The starting design is a 114-residue nanobody against a Myxococcia protein annotated as containing a co-chaperone DjlA N-terminal domain.

Target sequence: MSFLNKLGKMFAADTELTPRVALGLACLSMIAADGIIEEEEIGVLASVHVLDGDTLNQAIRRFRQFGGVAGDCVAPVAEALNIEQQQTCLAILFDIAMADGRLAGDEKRLLEQYIDHFSVETAALETIGEVIALKNRPVFPR

Starting binder: DVQLQESGGGLVQAGGSLRLSCAASGSLSDFIVTGWWRQAPGKEREFVARILNSGSTKLADSVKGRFTISIDSAENTLALQMNRLKPEDTAVYYCFAFLLRMYWGQGTQVTVSS

Modelled complex:
Amino acid sequence: MSFLNKLGKMFAADTELTPRVALGLACLSMIAADGIIEEEEIGVLASVHVLDGDTLNQAIRRFRQFGGVAGDCVAPVAEALNIEQQQTCLAILFDIAMADGRLAGDEKRLLEQYIDHFSVETAALETIGEVIALKNRPVFPR
Amino acid sequence: DVQLQESGGGLVQAGGSLRLSCAASGSLSDFIVTGWWRQAPGKEREFVARILNSGSTKLADSVKGRFTISIDSAENTLALQMNRLKPEDTAVYYCFAFLLRMYWGQGTQVTVSS
């Protein structure tokens, strides 16, 4: 390993998360929460306009730096986001978790950790739940 | 559907204590957030306290140091211990539970006389 590569690793490890990379990291943590990646979850992620390819690649690198441990992403994400960004992030995380109409135990526990670290009020949770429930109503027969 | 029922409200003198309980038709541990809100006459509903399955709590500034929120897993009940009650604590207290939507109890009246 060259000296420049070793030096780059040192500086990359100390780089603060940008809000866009933090959002990407949060999304990846939710997708990977139970070790099962579902196509519906990837579909929701594709609709998140601020996550361009470069941002997503940086988020993947950071997720790997946390050893792929979803719970270890929570505190760094919370520190990188202001309150408005936390609200939007949380809405996206719920939408990912709800993509297949189910909420797995590991995803539920991870959402609890995000709620604990975020400064999002319970009124915002009510709004998020209502909108996602309305969006996902099973009123279109196959 | 989830049903929540509060109990333990009543009339108490200022400086006194009350303990509210909330019983759920399903397991409280199935929810992400459980807690309490209150509504005083002529005012909007306000947050009081919430608790997570981890035991982590948050309380409104107006009740910090006086109120304690807890879950009794054996009894499947959510509790709010209210100490050093003040007349401004007079309100209808509602328990809530959140998973994919918010569920509310019917409320229990707490009246604190001066």

Residues are numbered sequentially along each chain, not by an antibody scheme. All structures and shifts in binding here come from computation, not experiment.

The binder sits on a mostly helical surface. I32 in CDR1 and F98, L99 and L100 in CDR3 cover a hydrophobic patch around target F94, M98 and L103. In CDR2, R50, L52 and S56 gather around target D116, while framework W37 and F47 rest against target T122. Each trial alters the template, meaning the best design so far.

Q: Trial 1 makes N53->S, S56->K and F96->L. Binder N53 grazes target E112, S56 hydrogen-bonds to target D116, and F96 in CDR3 rests on target T122. Should this be considered a gain-of-binding variant?

A: No, it is predicted to lose binding heavily. No reliable pose emerges, so lost contacts at target D116 or T122 are only possible causes.

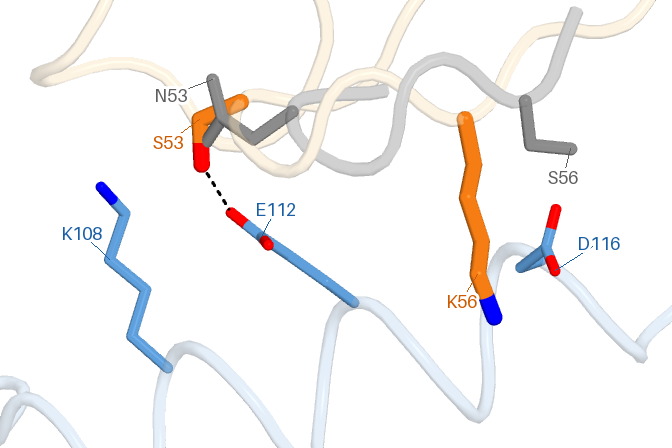
N53->S and S56->K near target K108, E112 and D116, with old side chains gray, new ones orange and target residues blue. These views use one predicted model apiece and draw its polar contacts as dashes; the text counts only contacts that most of the models share.

Q: Trial 2 combines D30->S, F96->L and L99->P. Binder D30 makes a backbone hydrogen bond to target K108, while F96 and L99 meet target T122 and L103 respectively. Is the set affinity-enhancing, affinity-reducing or affinity-neutral?

A: Strongly affinity-reducing, by prediction, with no dependable pose. Proline may distort CDR3, though F96->L is common to both losses so far.

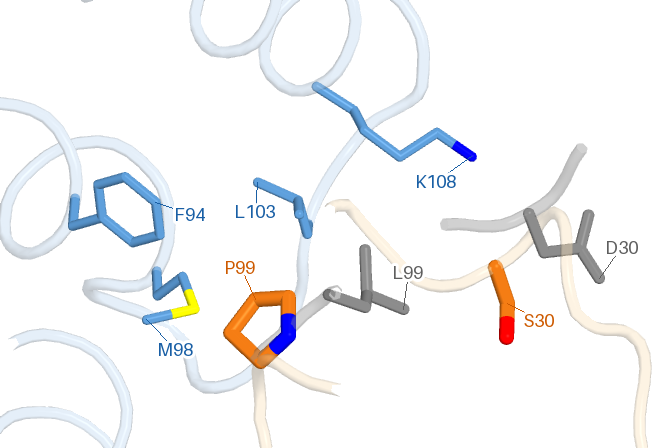
L99->P and D30->S with target F94, M98, L103 and K108.

Q: Trial 3 brings S29->Y, L52->F and L100->I. Binder S29 has a backbone hydrogen bond to target K108, L52 lies against target D116, and L100 touches target M98 and L103. Does this improve binding?

A: No, predicted binding is much worse. The binder cannot be placed with confidence. The added rings might crowd the interface, but no substitution is tested alone.

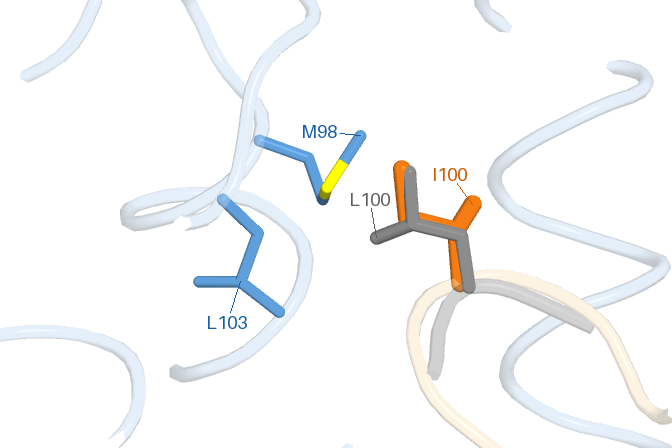
L100->I beside target M98 and L103.

Q: Trial 4 makes N53->S, S56->R and M102->I. Binder N53 skims target E112, S56 hydrogen-bonds to target D116, and M102 leans on target E126. Does this sacrifice binding strength?

A: Yes, much predicted strength is sacrificed, and the pose is uncertain. Both variants with a long, positive residue at binder position 56 fare badly, hinting that fit matters more there than opposite charge.

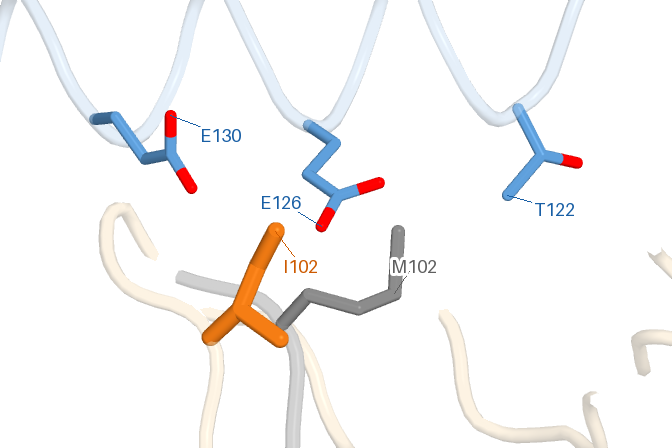
M102->I near target T122, E126 and E130.

Q: Trial 5 introduces N53->G, L100->F and R101->P. Binder N53 grazes target E112, L100 meets target M98 and L103, and R101 has no lasting contact. Would the complex be more or less stable?

A: More stable, as modelled, and this becomes the template. F100 lies against target F94, M98 and I132, P101 brushes target G129 and A133, and G53 still grazes target E112. Binder D30 loses its backbone bond, and I32 loses its packing against target F94 and L111. Wider hydrophobic coverage by CDR3 may outweigh those losses, though the three substitutions share the credit.

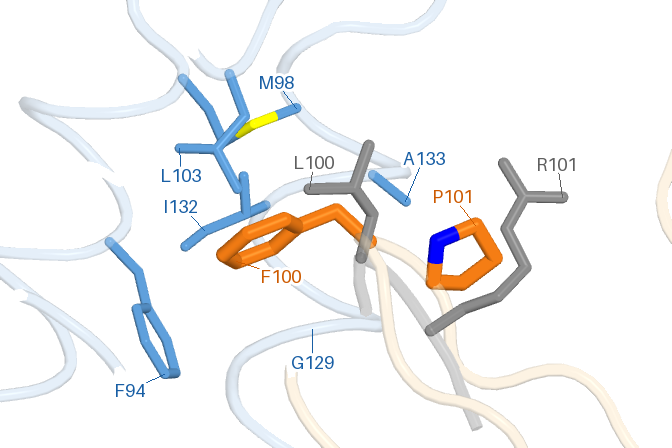
L100->F and R101->P among target F94, M98, L103, G129, I132 and A133.

Q: Trial 6 pairs I32->K with P101->L. Binder I32 touches target L103, and P101 brushes target G129 and A133. Is binding better or worse than the template's?

A: Far worse in the prediction, with no trustworthy pose. A charge beside the hydrophobic patch is a plausible cost, and removing proline could also reshape CDR3.

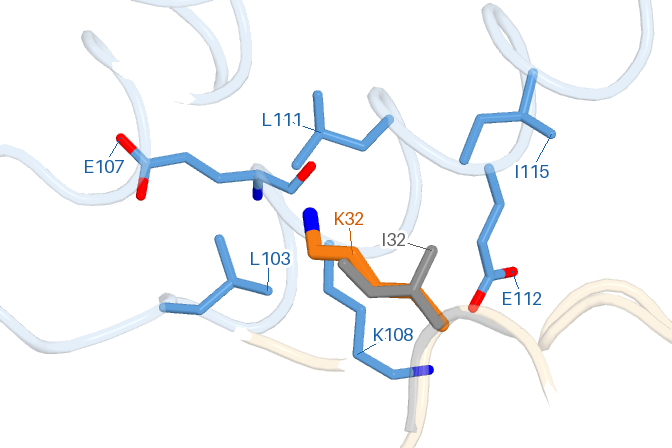
I32->K overlaid on the template's pose, near target L103, K108, L111 and E112.

Q: Trial 7 makes V33->W, F98->H and M102->R. Binder V33 skims target I115 and L125, F98 covers target F94, L125 and G129, and M102 meets target T122 and E126. Is this a gain-of-binding variant?

A: No, it is predicted to lose a great deal of binding, despite new contacts. W33 packs against target F94, I115 and L125, both W33 and H98 hydrogen-bond to target E126, and R102 forms salt bridges with target E126 and E130. However, H98 lacks the old contacts with target F94 and L125, and binder R50 and L52 lose their hold on target D116. New polar bonds, which compete with water, may not repay these losses.

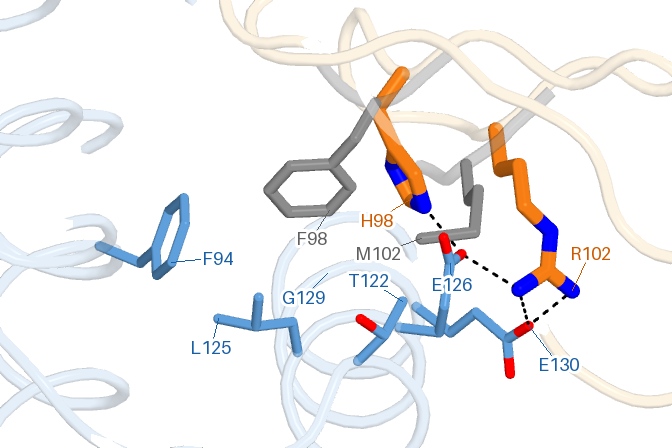
M102->R and F98->H with target F94, L125, E126, G129 and E130.

Q: Trial 8 combines F31->M, F100->L and M102->A. Binder F31 has a backbone hydrogen bond to target K108, F100 covers target F94, M98 and I132, and M102 meets target T122 and E126. Does the set count as affinity-enhancing, affinity-reducing or affinity-neutral?

A: It is computed to be sharply affinity-reducing, and no clear pose forms. Shrinking two CDR3 side chains together may remove too much packing.

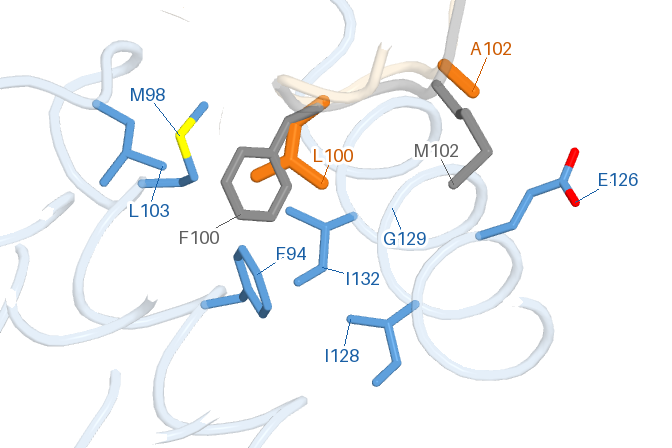
F100->L and M102->A near target F94, M98, E126 and I132.

Q: Trial 9 makes S54->D and S56->N in CDR2. Binder S54 has a backbone hydrogen bond to target E112, and S56 hydrogen-bonds to target D116. Does the pair improve binding?

A: No, it makes predicted binding far worse. D54 keeps the backbone bond but puts a negative charge near target E112, while N56 only grazes target D116. Repulsion and the missing hydrogen bond could both contribute.

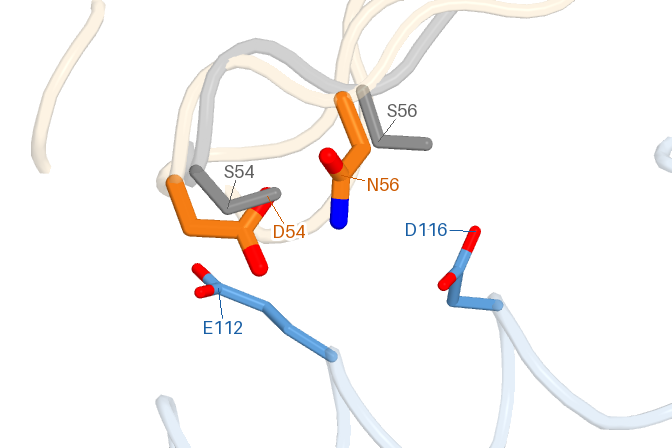
S54->D and S56->N beside target E112 and D116.

Q: Trial 10 pairs F31->M with P101->R. Binder F31 makes a backbone hydrogen bond to target K108, and P101 brushes target G129 and A133. Is binding strength sacrificed?

A: No, predicted strength is roughly preserved, and the template stays. M31 and R101 touch the target only lightly, while binder I32 picks up target F94 and F100 picks up target L103. This tolerance suggests that trial 8 suffers mainly from its CDR3 substitutions.

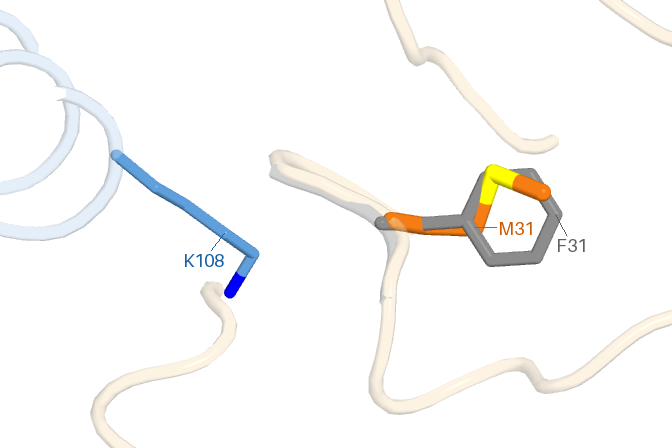
F31->M beside target K108.

Q: Trial 11 brings G53->N and S54->I. Binder G53 skims target E112, with which S54 makes a backbone hydrogen bond. With these in the binder, would the complex be more or less stable?

A: About equally stable, by prediction, so neither is kept. Both new residues make backbone bonds to target E112, and I54 packs against target E112 and D116. Losing the salt bridge from binder R50 to target D116 may offset the gains.

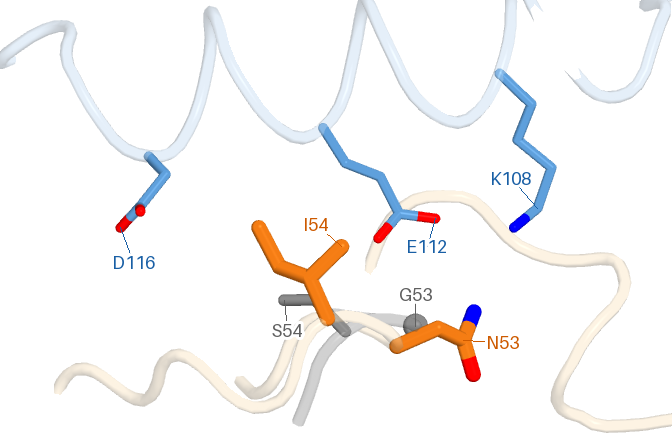
S54->I and G53->N with target K108, E112 and D116.

Q: Trial 12 makes D30->E and I32->R. Binder D30 grazes target K108, and I32 rests on target L103. Does this leave binding better or worse than the template's?

A: Much worse, as computed, and the binder has no reliable placement. As in trial 6, a positive residue at position 32 seems ill-suited to the hydrophobic patch, though neither trial isolates it.

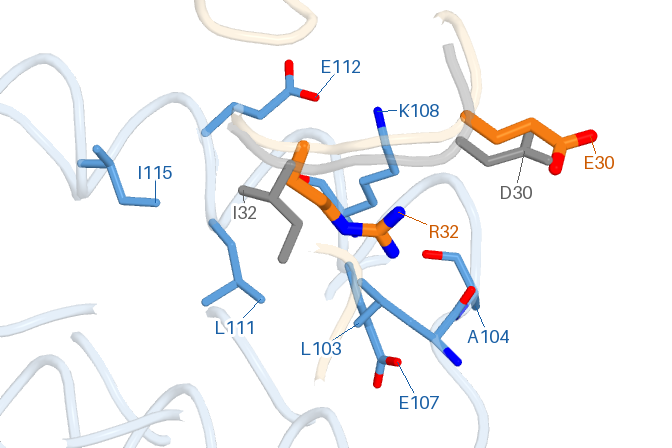
I32->R and D30->E overlaid on the template's pose, near target L103, E107, K108 and L111.

Q: Trial 13 pairs K58->M with F100->V. Binder K58 in CDR2 skims target F118, and F100 covers target F94, M98 and I132. Should this be considered a gain-of-binding variant?

A: Yes, it is predicted to gain binding, and both substitutions join the template. M58 makes no lasting contact, while V100 keeps the ring's partners and adds target G129. Binder I32 gains target F94 and E112, and M102 gains target L125. Compact valine may let its neighbours settle closer, though removing the lysine could also help.

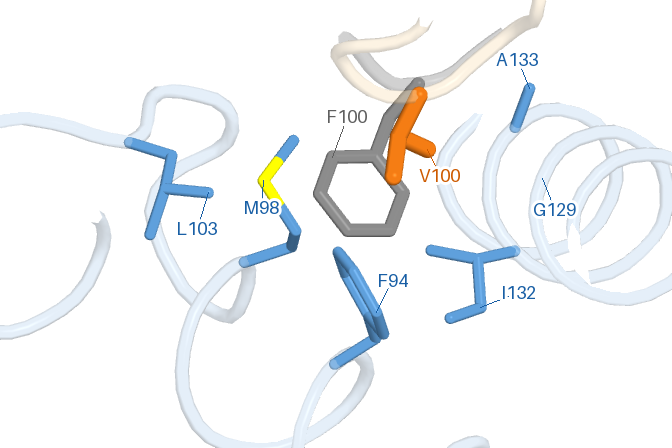
F100->V among target F94, M98, G129 and I132.

Q: Trial 14 introduces I32->W and L52->R. Binder I32 nestles among target F94, L103, K108 and E112, and L52 lies against target D116. Is the pair affinity-enhancing, affinity-reducing or affinity-neutral?

A: Affinity-reducing, by a wide predicted margin, with no convincing pose. Tryptophan may be too bulky for this site, and arginine may disturb the arrangement around target D116.

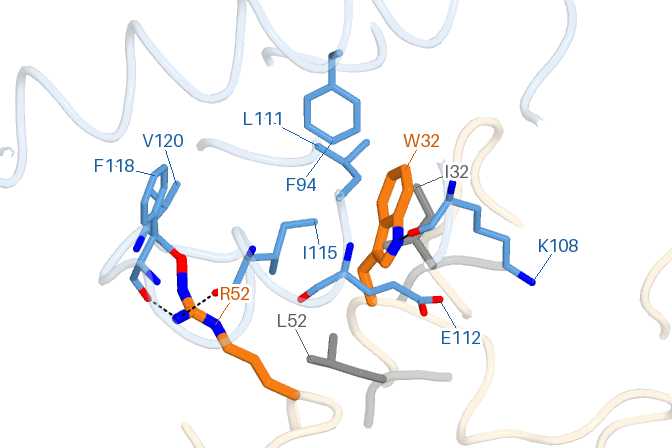
I32->W and L52->R near target F94, K108, E112 and I115.

Q: Trial 15 makes D30->E, G53->T and P101->V. Binder D30 grazes target K108, G53 skims target E112, and P101 brushes target G129 and A133. Does binding improve?

A: No, it is expected to be far worse. E30 gains a backbone hydrogen bond to target K108, T53 hydrogen-bonds to target E112, and V101 brushes target A133. Binder M102 loses target L125, but the contacts do not explain so large a drop.

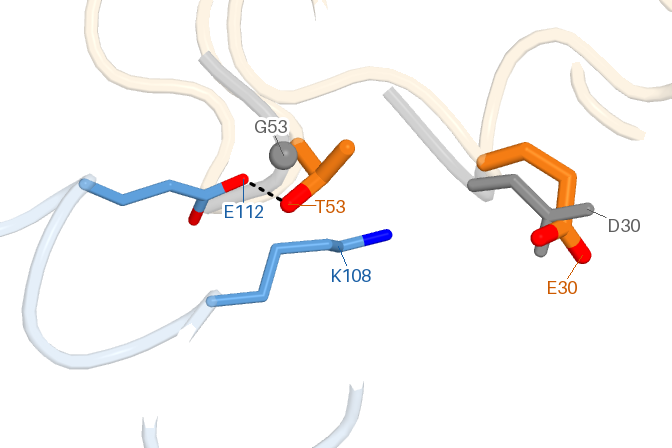
G53->T and D30->E beside target K108 and E112.

Q: Trial 16 combines D30->S and F98->Y. Binder D30 grazes target K108, and F98 covers target F94, L125 and G129. Does this sacrifice binding strength?

A: Yes, predicted strength falls. S30 remains peripheral, and Y98 keeps the ring's contacts while hydrogen-bonding to the backbone of target L125 and G129. Binder M102 again loses target L125. Burying a hydroxyl against a helix may cost more than it returns, although D30->S could contribute.

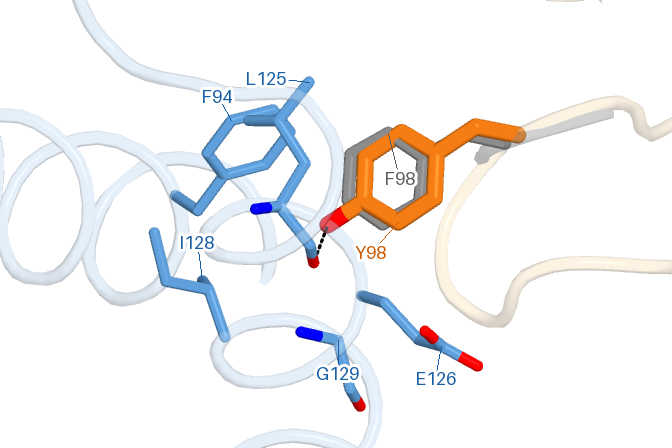
F98->Y with target F94, L125 and G129.

Q: Trial 17 makes S29->G and F96->I. Binder S29 has a backbone hydrogen bond to target K108, and F96 rests on target T122. Would the complex become more or less stable?

A: Far less stable, as modelled. G29 keeps the backbone bond, but I96 scarcely reaches target T122. Weaker packing there, or a more flexible CDR1, may be responsible.

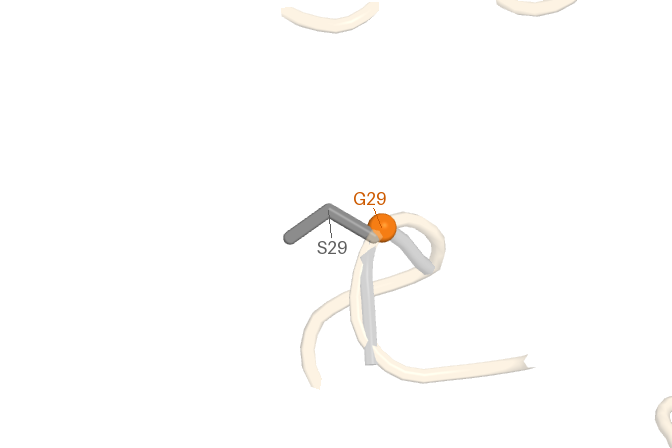
S29->G, with no target residue close enough to be drawn.

Q: Trial 18 pairs L52->R with F96->M. Binder L52 lies against target D116, and F96 against target T122. Does the variant bind better or worse than the template?

A: Far worse, by prediction, and without a dependable pose. Every variant replacing L52 or F96 fares badly, which suggests that their shapes matter, though neither is changed alone.

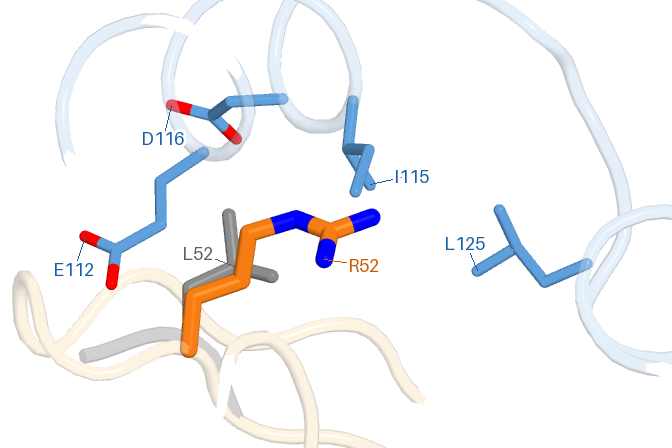
L52->R overlaid on the template's pose, near target E112, I115, D116 and L125.

The best design overall is the template from trial 13, which differs from the start by N53->G, K58->M, L100->V and R101->P. It is predicted to bind far better than the starting design, with moderate confidence in the modelled interface.

Final binder: DVQLQESGGGLVQAGGSLRLSCAASGSLSDFIVTGWWRQAPGKEREFVARILGSGSTMLADSVKGRFTISIDSAENTLALQMNRLKPEDTAVYYCFAFLVPMYWGQGTQVTVSS

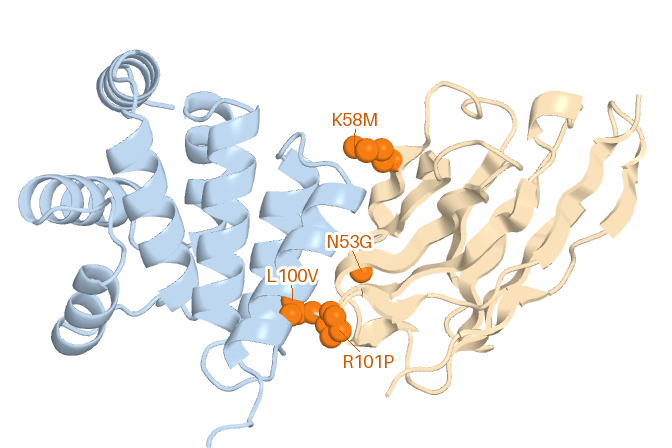
The whole final complex, with the target pale blue, the binder pale orange and the side chains that differ from the start as orange spheres.

Against this target, the predictions favor well-fitted hydrophobic side chains over target F94, M98, L103, L125 and I132. The binder supplies isoleucine at 32, phenylalanine at 98, compact valine at 100 and methionine at 102, with aromatic F47 and F96 against target T122. Around target D116, they favor the binder's positive R50, aliphatic L52 and small, hydrogen-bonding S56. Binder S29 and S54 add backbone bonds to target K108 and E112 respectively, and framework R45 and W104 engage target E126.

Binder positions 31, 53, 54, 58 and 101 tolerate some change. The predictions disfavor variants with charge or bulk at 32, an acid at 54, larger residues at 56, polar rings at 98, or replacements at 52, 96 or 102, although each warning rests on combined substitutions. Overall, they favor preserving the hydrophobic fit and the contacts with target D116 over simply adding hydrogen bonds or salt bridges.